# Designing a minibinder for an SRPBCC family protein from Mumia

Target sequence: MTHASTDSYLLEVSTELDASPRDVWELVSDLRRMPEWSPQTRKMLIRGPIGVGTRSLNVNKYGWKVWPTTSVVVRYEPQRAIAFRVPENGMVWTYELDDLGDGRTRLVERREAPRGSTPMSRMLVRRFLGGIEEFSEQIERDMAATLARMKSLVEQDA

Starting binder: NLKKKLEEMIEFASLNKALWLKFIRRFMEDYDDDDDDDDDDDDDDDKEKLMKEIIKDFFEIFSDHEKRISDLQKKILNQ

Predicted structure:
């Protein structure tokens, strides 16, 4: 299942939805709702409208452990893509939509560290979160669960 | 080993409390000093609402951490 790539921080999952890019976008771009589908997200607190430069305070969880990070939206392309960067760990989270035609959409969720993870985040993962490999495997499972939940919610309303 | 689990839990809670206090302090400074287009129609209400949510989360999280530490301490004492 999990492939250790030479870019050890790149994780990517996808799913196909029986819903238009517009309908998928309305759900995926509403970052305040992240806790509804992301097992690792307890809260994503955002002031004002969402667009490039929007900042959030994130409350993350792994088992009983709960800690804060921040993010800033770096891509906002309606019906195409939204991405945010987390400076504390160096990760960029991306959601991309591909129009498959006939009211169907492919949704890609990607987590990458374009400049590598931060030393502090690596220490925290090693000491408290099961180590980099185990934590990355859990993140990938959580990413798949996120997409499955988004799919279920969007398709129920279709 | 329960004693080792307890030590790790205390260490995580201590480090995490420091992280939370740092982020709360930064939030009070950054969101109050945000210079991007000062449209003040709803800014003060939104800031106050977010502040209350952050403070509530902080207390709930650390209450839960303290309970877990206490429960594990009792378990060790009852060995």
């Amino acid at each position: 299942m999990t492939h250790a790539s030479t870019d050890s921080y790149l994780l990517e999952v996808s799913t196909e939805l029986d819903a238009s890019p517009r309908d998928v976008w309305e759900l995926v771009s509403d970052l305040r709702r992240m806790p509804e589908w992301s097992p690792q997200t307890r809260k994503m607190l955002i002031r004002g409208p969402i667009g490039v430069g929007t900042r959030s305070l994130n409350v993350n969880k792994y088992g009983w452990k709960v800690w804060p990070t921040t993010s800033v939206v770096v891509r906002y392309e309606p019906q195409r893509a939204i991405a945010f960067r987390v400076p504390e760990n160096g990760m960029v989270w991306t959601y991309e939509l591909d129009d498959l035609g006939d009211g169907r959409t492919r949704l890609v969720e990607r987590r990458e560290a374009p400049r590598g993870s931060t030393p502090m985040s690596r220490m925290l993962v090693r000491r408290f979160l099961g180590g980099i490999e185990e934590f990355s495997e859990q993140i990938e499972r959580d990413m798949a669960a996120t997409l499955a939940r988004m799919k279920s919610l969007v398709e129920q309303d279709a | 080993n329960l004693k080792k689990k307890l030590e790790e839990m205390i260490e995580f809670a201590s480090l995490n409390k420091a992280l939370w206090l740092k982020f709360i302090r930064r939030f009070m400074e950054d969101y109050d000093d945000d210079d991007d287009d000062d449209d003040d129609d709803d800014d003060d209400d939104d800031k106050e609402k977010l502040m209350k949510e952050i403070i509530k989360d902080f207390f709930e999280i650390f209450s839960d951490h303290e309970k877990r530490i206490s429960d594990l301490q009792k378990k060790i004492l009852n060995q």

Every structure and binding outcome described here is a computational prediction, not a measurement.

## Step 1

Problem: The starting binder is the incumbent, or best design so far. Its E8 grazes target F128, F12 rests against W64, K65 and F128, and D57 forms a salt bridge with K43. Which is predicted to bind more tightly, the incumbent or the E8D/F12Y/D57N variant?

Solution: The incumbent, which stays. D8 pairs with target R127 and Y12 adds a hydrogen bond to the V66 backbone, but neutral N57 only brushes R42, K43 and V59. Losing the salt bridge without gaining close packing may contribute.

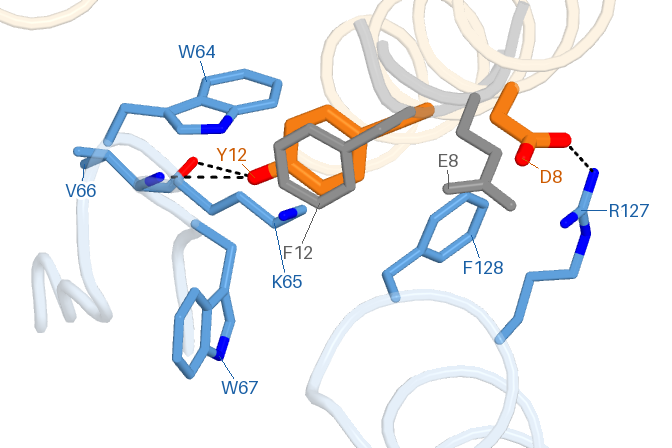
F12Y and E8D near target W64, K65, V66 and R127, with old side chains gray, new ones orange and target residues blue. Throughout, dashed lines are the polar contacts of just the one model drawn; only those that persist from model to model count as bonds in the text.

## Step 2

Problem: Binder F23, in the first helix, contacts target P68, T70 and E88, while E53, in the second, lies against L45. Does F23Y/E53D make the modelled association less stable?

Solution: No, stability is about the same, and the incumbent remains. Y23 additionally reaches target T69, while the shorter D53 leaves L45 and skims K43. These shifts may offset each other.

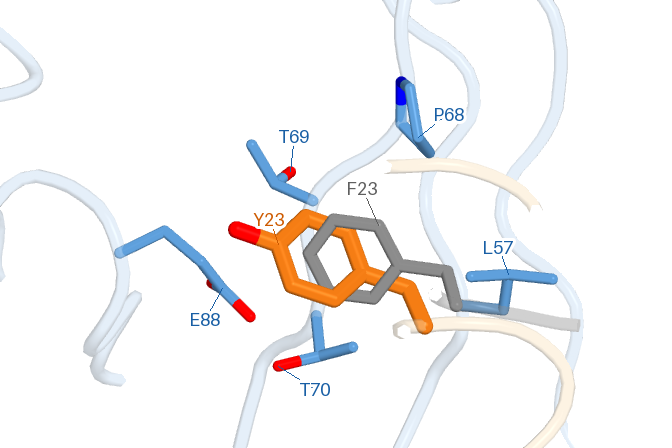
F23Y beside target P68, T69, T70 and E88.

## Step 3

Problem: In the binder's second helix, I61 meets target V66 and H65 meets W64. Would you expect I61V/H65F to loosen the binder's hold?

Solution: No, the predicted hold is essentially unchanged, so neither change is kept. V61 and F65 retain the same partners, probably because one remains branched and nonpolar and the other remains a flat ring.

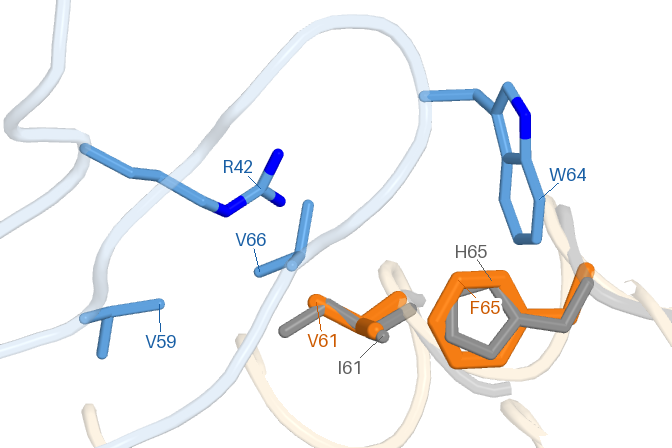
I61V and H65F near target V66 and W64.

## Step 4

Problem: Binder E8 lightly touches target F128, and L15 sits against L124. Would E8F/L15F be a stronger or weaker candidate for binding?

Solution: Neither; it is predicted to be equivalent, and the incumbent stands. F8 contacts target W64, K65 and F128, and F15 covers M123, L124 and F128. However, binder D30 loses its salt bridge to R55 and Y31 leaves R47, perhaps cancelling the added nonpolar contact.

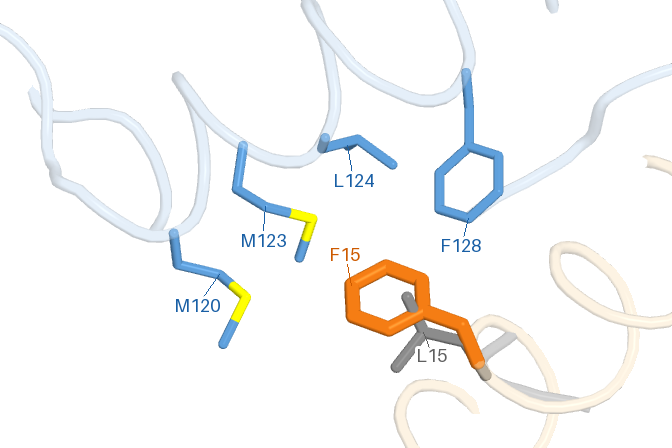
L15F near target M123, L124 and F128.

## Step 5

Problem: Binder F12 contacts target W64, K65 and F128. Binder Y31 and K47 both touch target R47, with K47 placing like charges close together. Which should bind more tightly, F12Y/Y31L/K47I or the incumbent?

Solution: They look equivalent in the prediction, so the incumbent stays. Y12 hydrogen-bonds to the target V66 backbone, and I47 touches R47 without repulsion, but L31 has no lasting contact. Gains and losses may balance.

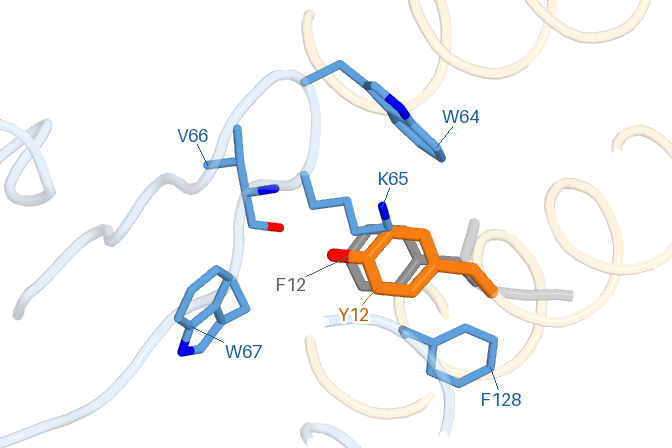
F12Y among target W64, K65, V66, W67 and F128.

## Step 6

Problem: Binder F23 contacts target P68, T70 and E88, Y31 leans on R47, and I61 touches V66. Does F23Y/Y31Q/I61F make the computed association less stable?

Solution: Yes, and the changes are dropped. Y23 adds target T69, Q31 makes a backbone hydrogen bond with R47, and F61 extends to R42 and V59. These richer contacts do not explain the decline. Since F23Y seems tolerated in step 2, Y31Q and I61F are the likelier causes.

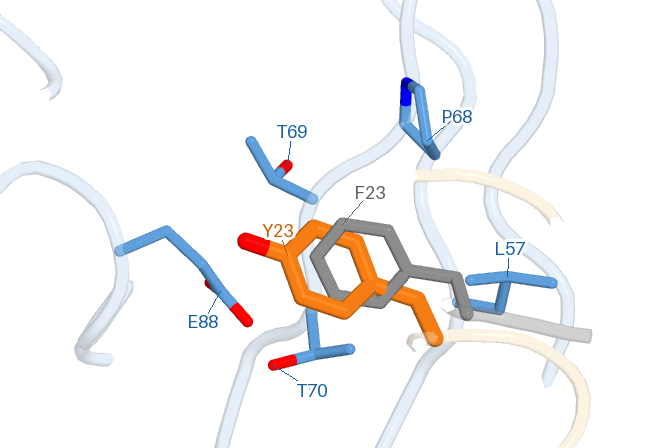
F23Y with target L57, P68, T69, T70 and E88.

## Step 7

Problem: Binder E11 forms a salt bridge with target R127 and touches F128, L50 lies against L45 and R47, and H65 meets W64. Would you expect E11F/L50F/H65N to loosen the hold?

Solution: Yes, the predicted hold loosens greatly, and the incumbent remains. F11 keeps its neighbors but cannot pair with the charge of target R127. F50 adds I46, while N65 only grazes W64. Losing the salt bridge and the ring against W64 could both matter.

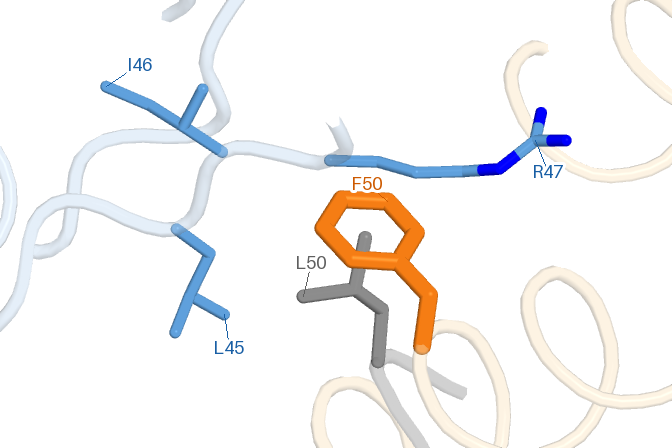
L50F beside target L45, I46 and R47.

## Step 8

Problem: Binder F12 rests against target W64, K65 and F128, and F23 against P68, T70 and E88. Would F12Y/F23I be a stronger or weaker candidate?

Solution: Weaker, the prediction suggests, so it is set aside. Y12 again bonds to the target V66 backbone, a bond that has accompanied no improvement so far. I23 keeps P68 and E88 but loses T70, possibly reflecting a poorer fit.

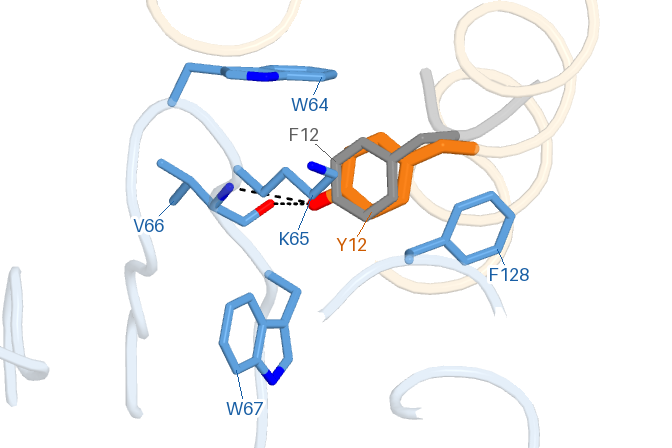
F12Y near target W64, K65, V66 and F128.

## Step 9

Problem: Binder F23 contacts target P68, T70 and E88, while D43, in the second helix, has no persistent partner. Which is predicted to bind more tightly, F23V/D43A or the incumbent?

Solution: The variant, which becomes the incumbent. V23 nestles against target L57, P68, T69 and T70, while A43 stays off the interface. Elsewhere, binder F12 gains W67 and E8 pairs with K65. Compact valine may let the helix settle better than isoleucine or a ring does, although D43A could also contribute.

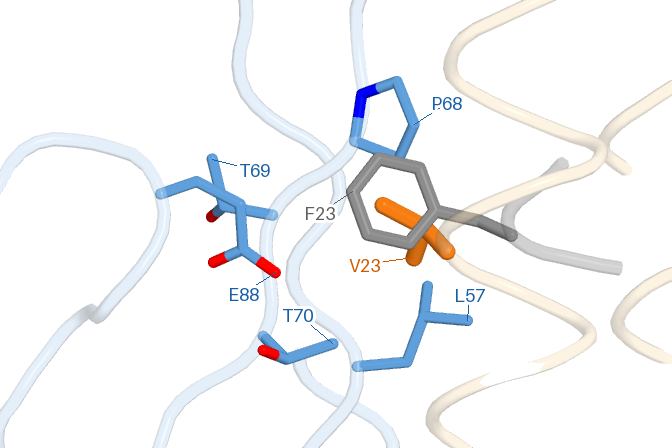
F23V among target L57, P68, T69 and T70.

## Step 10

Problem: Binder F12 now contacts target W64, K65, W67 and F128, Y31 touches R47, and R68 lies against W64. Does F12L/Y31Q/R68E make the modelled association less stable?

Solution: Yes, much less, so the incumbent stays. Although Q31 hydrogen-bonds with target R47, L12 loses W67 and E68 hardly reaches W64. Leucine offers less surface to these aromatic residues, and glutamate lacks arginine's long, positive side chain, which suits a tryptophan face. Either could be costly.

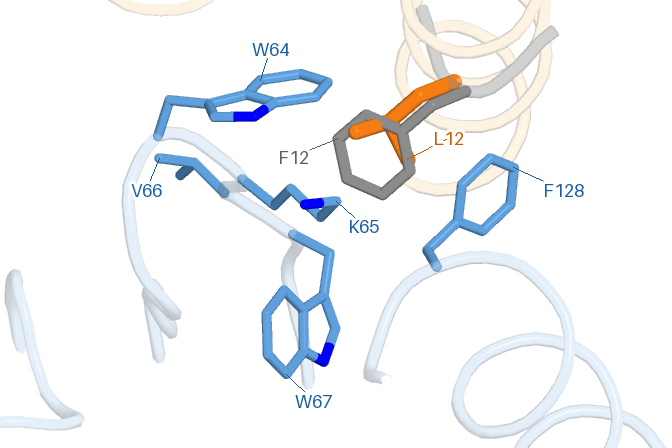
F12L near target W64, K65, W67 and F128.

## Step 11

Problem: Binder F12 sits among target W64, K65, W67 and F128, and L19, further along the first helix, touches P68. Would you expect F12L/L19N to loosen the hold?

Solution: Yes, the predicted loss is large, and neither change is kept. L12 again misses target W67, and N19 puts a polar amide against nonpolar P68. The repeated setback with F12L suggests that position 12 needs a ring, though this change is never tested alone.

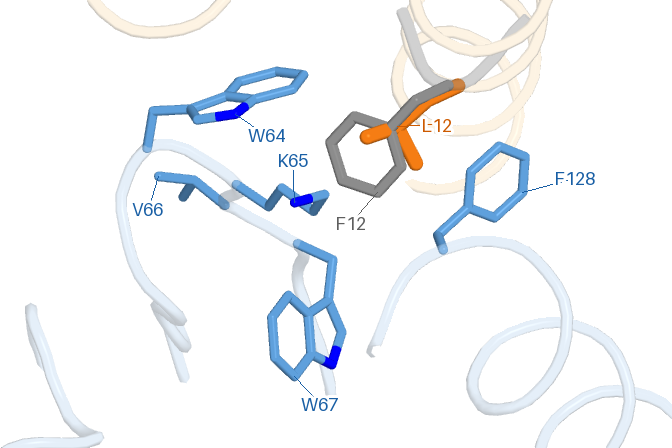
F12L with target W64, K65, V66, W67 and F128.

## Step 12

Problem: Binder M9 and R68, on different helices, both contact target W64. Would M9N/R68D be a stronger or weaker candidate?

Solution: Far weaker by prediction, so the incumbent stands. N9 still touches target W64, but D68 only skims it. Binder F12 also loses W67, and W20 and V23 lose L57. Short polar side chains probably cover the tryptophan poorly, which may unsettle the wider interface.

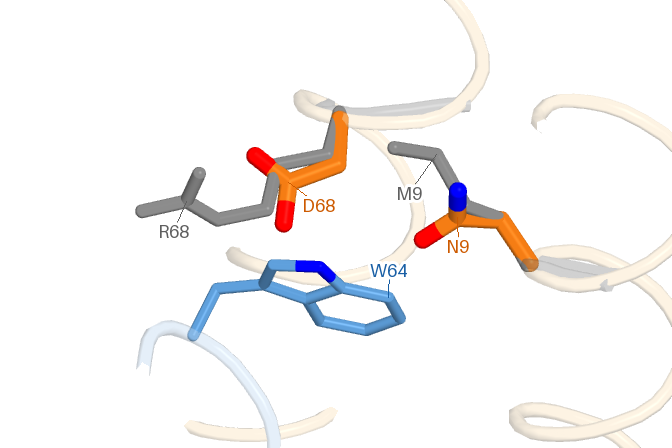
M9N and R68D beside target W64.

## Step 13

Problem: Binder F12 contacts target W64, K65, W67 and F128, loop residue D35 has no stable partner, and D57 forms a salt bridge with K43. Which should bind more tightly, F12W/D35A/D57I or the incumbent?

Solution: The variant is predicted to, and it becomes the incumbent. W12 keeps the old partners and reaches target L124, plausibly filling this largely nonpolar patch better. I57 trades the salt bridge for contact with V59, a hydrophobic substitute that the asparagine of step 1 cannot provide. A35 remains away from the target. No single change can be credited.

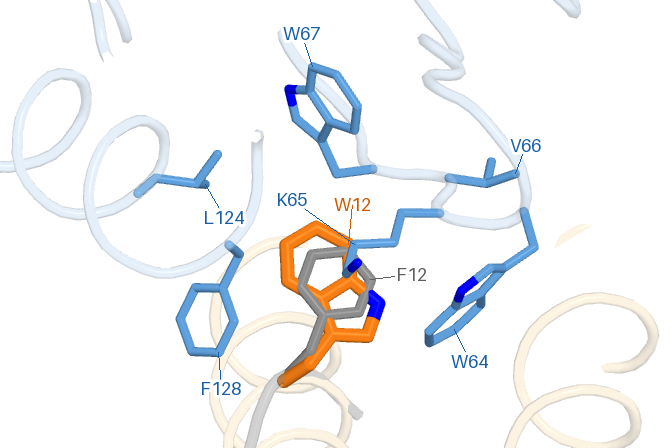
F12W among target W64, K65, W67, L124 and F128.

## Step 14

Problem: Binder F27 lies across target R47, R55, S56 and L57 and makes a backbone hydrogen bond with R47. Binder R68 touches W64. Does F27N/R68Y make the computed association less stable?

Solution: Yes, by a wide margin, and both changes are discarded. N27 keeps no lasting contact, whereas Y68 still meets target W64. Losing the broad footprint of the F27 ring is a likely cause, but every replacement of R68 has also accompanied a large decline.

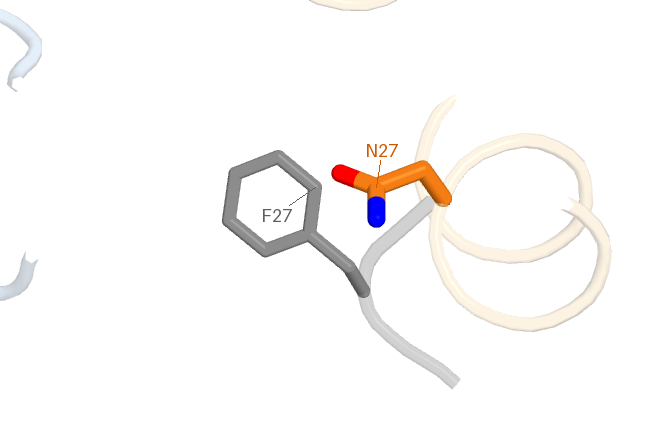
F27N, with the old binder laid onto the new pose and no target residue close enough to be drawn.

## Step 15

Problem: Binder L15 now touches target F128, and Y31 rests against R47. Would you expect L15V/Y31L to loosen the hold?

Solution: No, the predicted hold is about the same, and the incumbent remains. V15 preserves contact with target F128, while L31 only brushes R47. Together with step 5, this suggests that the ring at position 31 is dispensable.

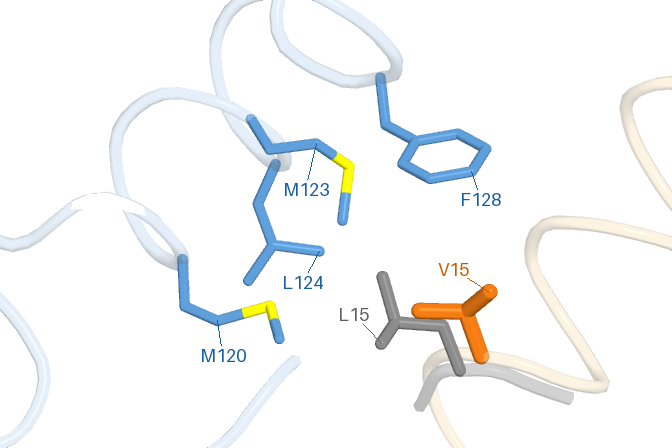
L15V near target M123, L124 and F128.

## Step 16

Problem: Binder L15 contacts target F128, while D38 in the loop and S63 in the second helix have no regular partners. Would L15V/D38E/S63A be a stronger or weaker candidate?

Solution: Neither; predicted binding is equivalent, so the incumbent stays. V15 still touches target F128, and E38 and A63 stay off the interface. Position 15 appears to accept nonpolar side chains of varied size.

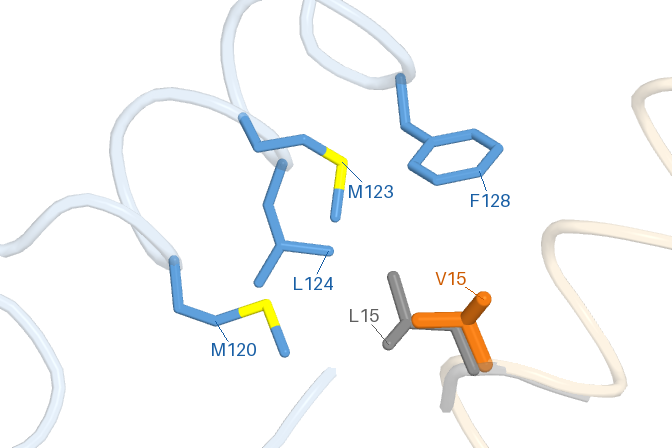
L15V with target M120, M123, L124 and F128.

## What the target wants

The best design comes from step 13. It carries F12W, F23V, D35A, D43A and D57I, and is predicted to bind far better than the starting binder.

Final binder: NLKKKLEEMIEWASLNKALWLKVIRRFMEDYDDDADDDDDDDADDDKEKLMKEIIKIFFEIFSDHEKRISDLQKKILNQ

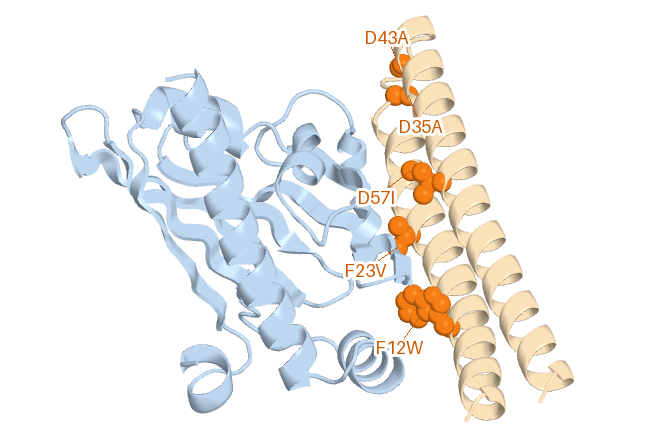
The final complex, with the target pale blue, the binder pale orange and side chains that differ from the start shown as orange spheres.

The predictions favor a large aromatic residue at binder position 12, with tryptophan spanning target W64, K65, W67, L124 and F128. They also favor keeping M9 and R68 against target W64.

Along the target's strands, the favored binder has a compact valine at 23 near P68 and T70, phenylalanine at 27 across R47 and R55 to L57, and nonpolar residues at 19 and 57 facing P68 and V59. Binder W20 and I54 add hydrophobic contact, and N16 bonds to the V66 backbone, though these three are untested. Salt bridges join binder E11, R26, D30, E53 and E60 to target R127, E88, R55, K43 and R42, respectively.

The predictions argue against leucine at binder position 12, short polar residues at 9, 19, 27 or 65, and replacing E11 or R68. Because changes always come in groups, these preferences remain inferences, and extra contacts alone do not guarantee better predicted binding.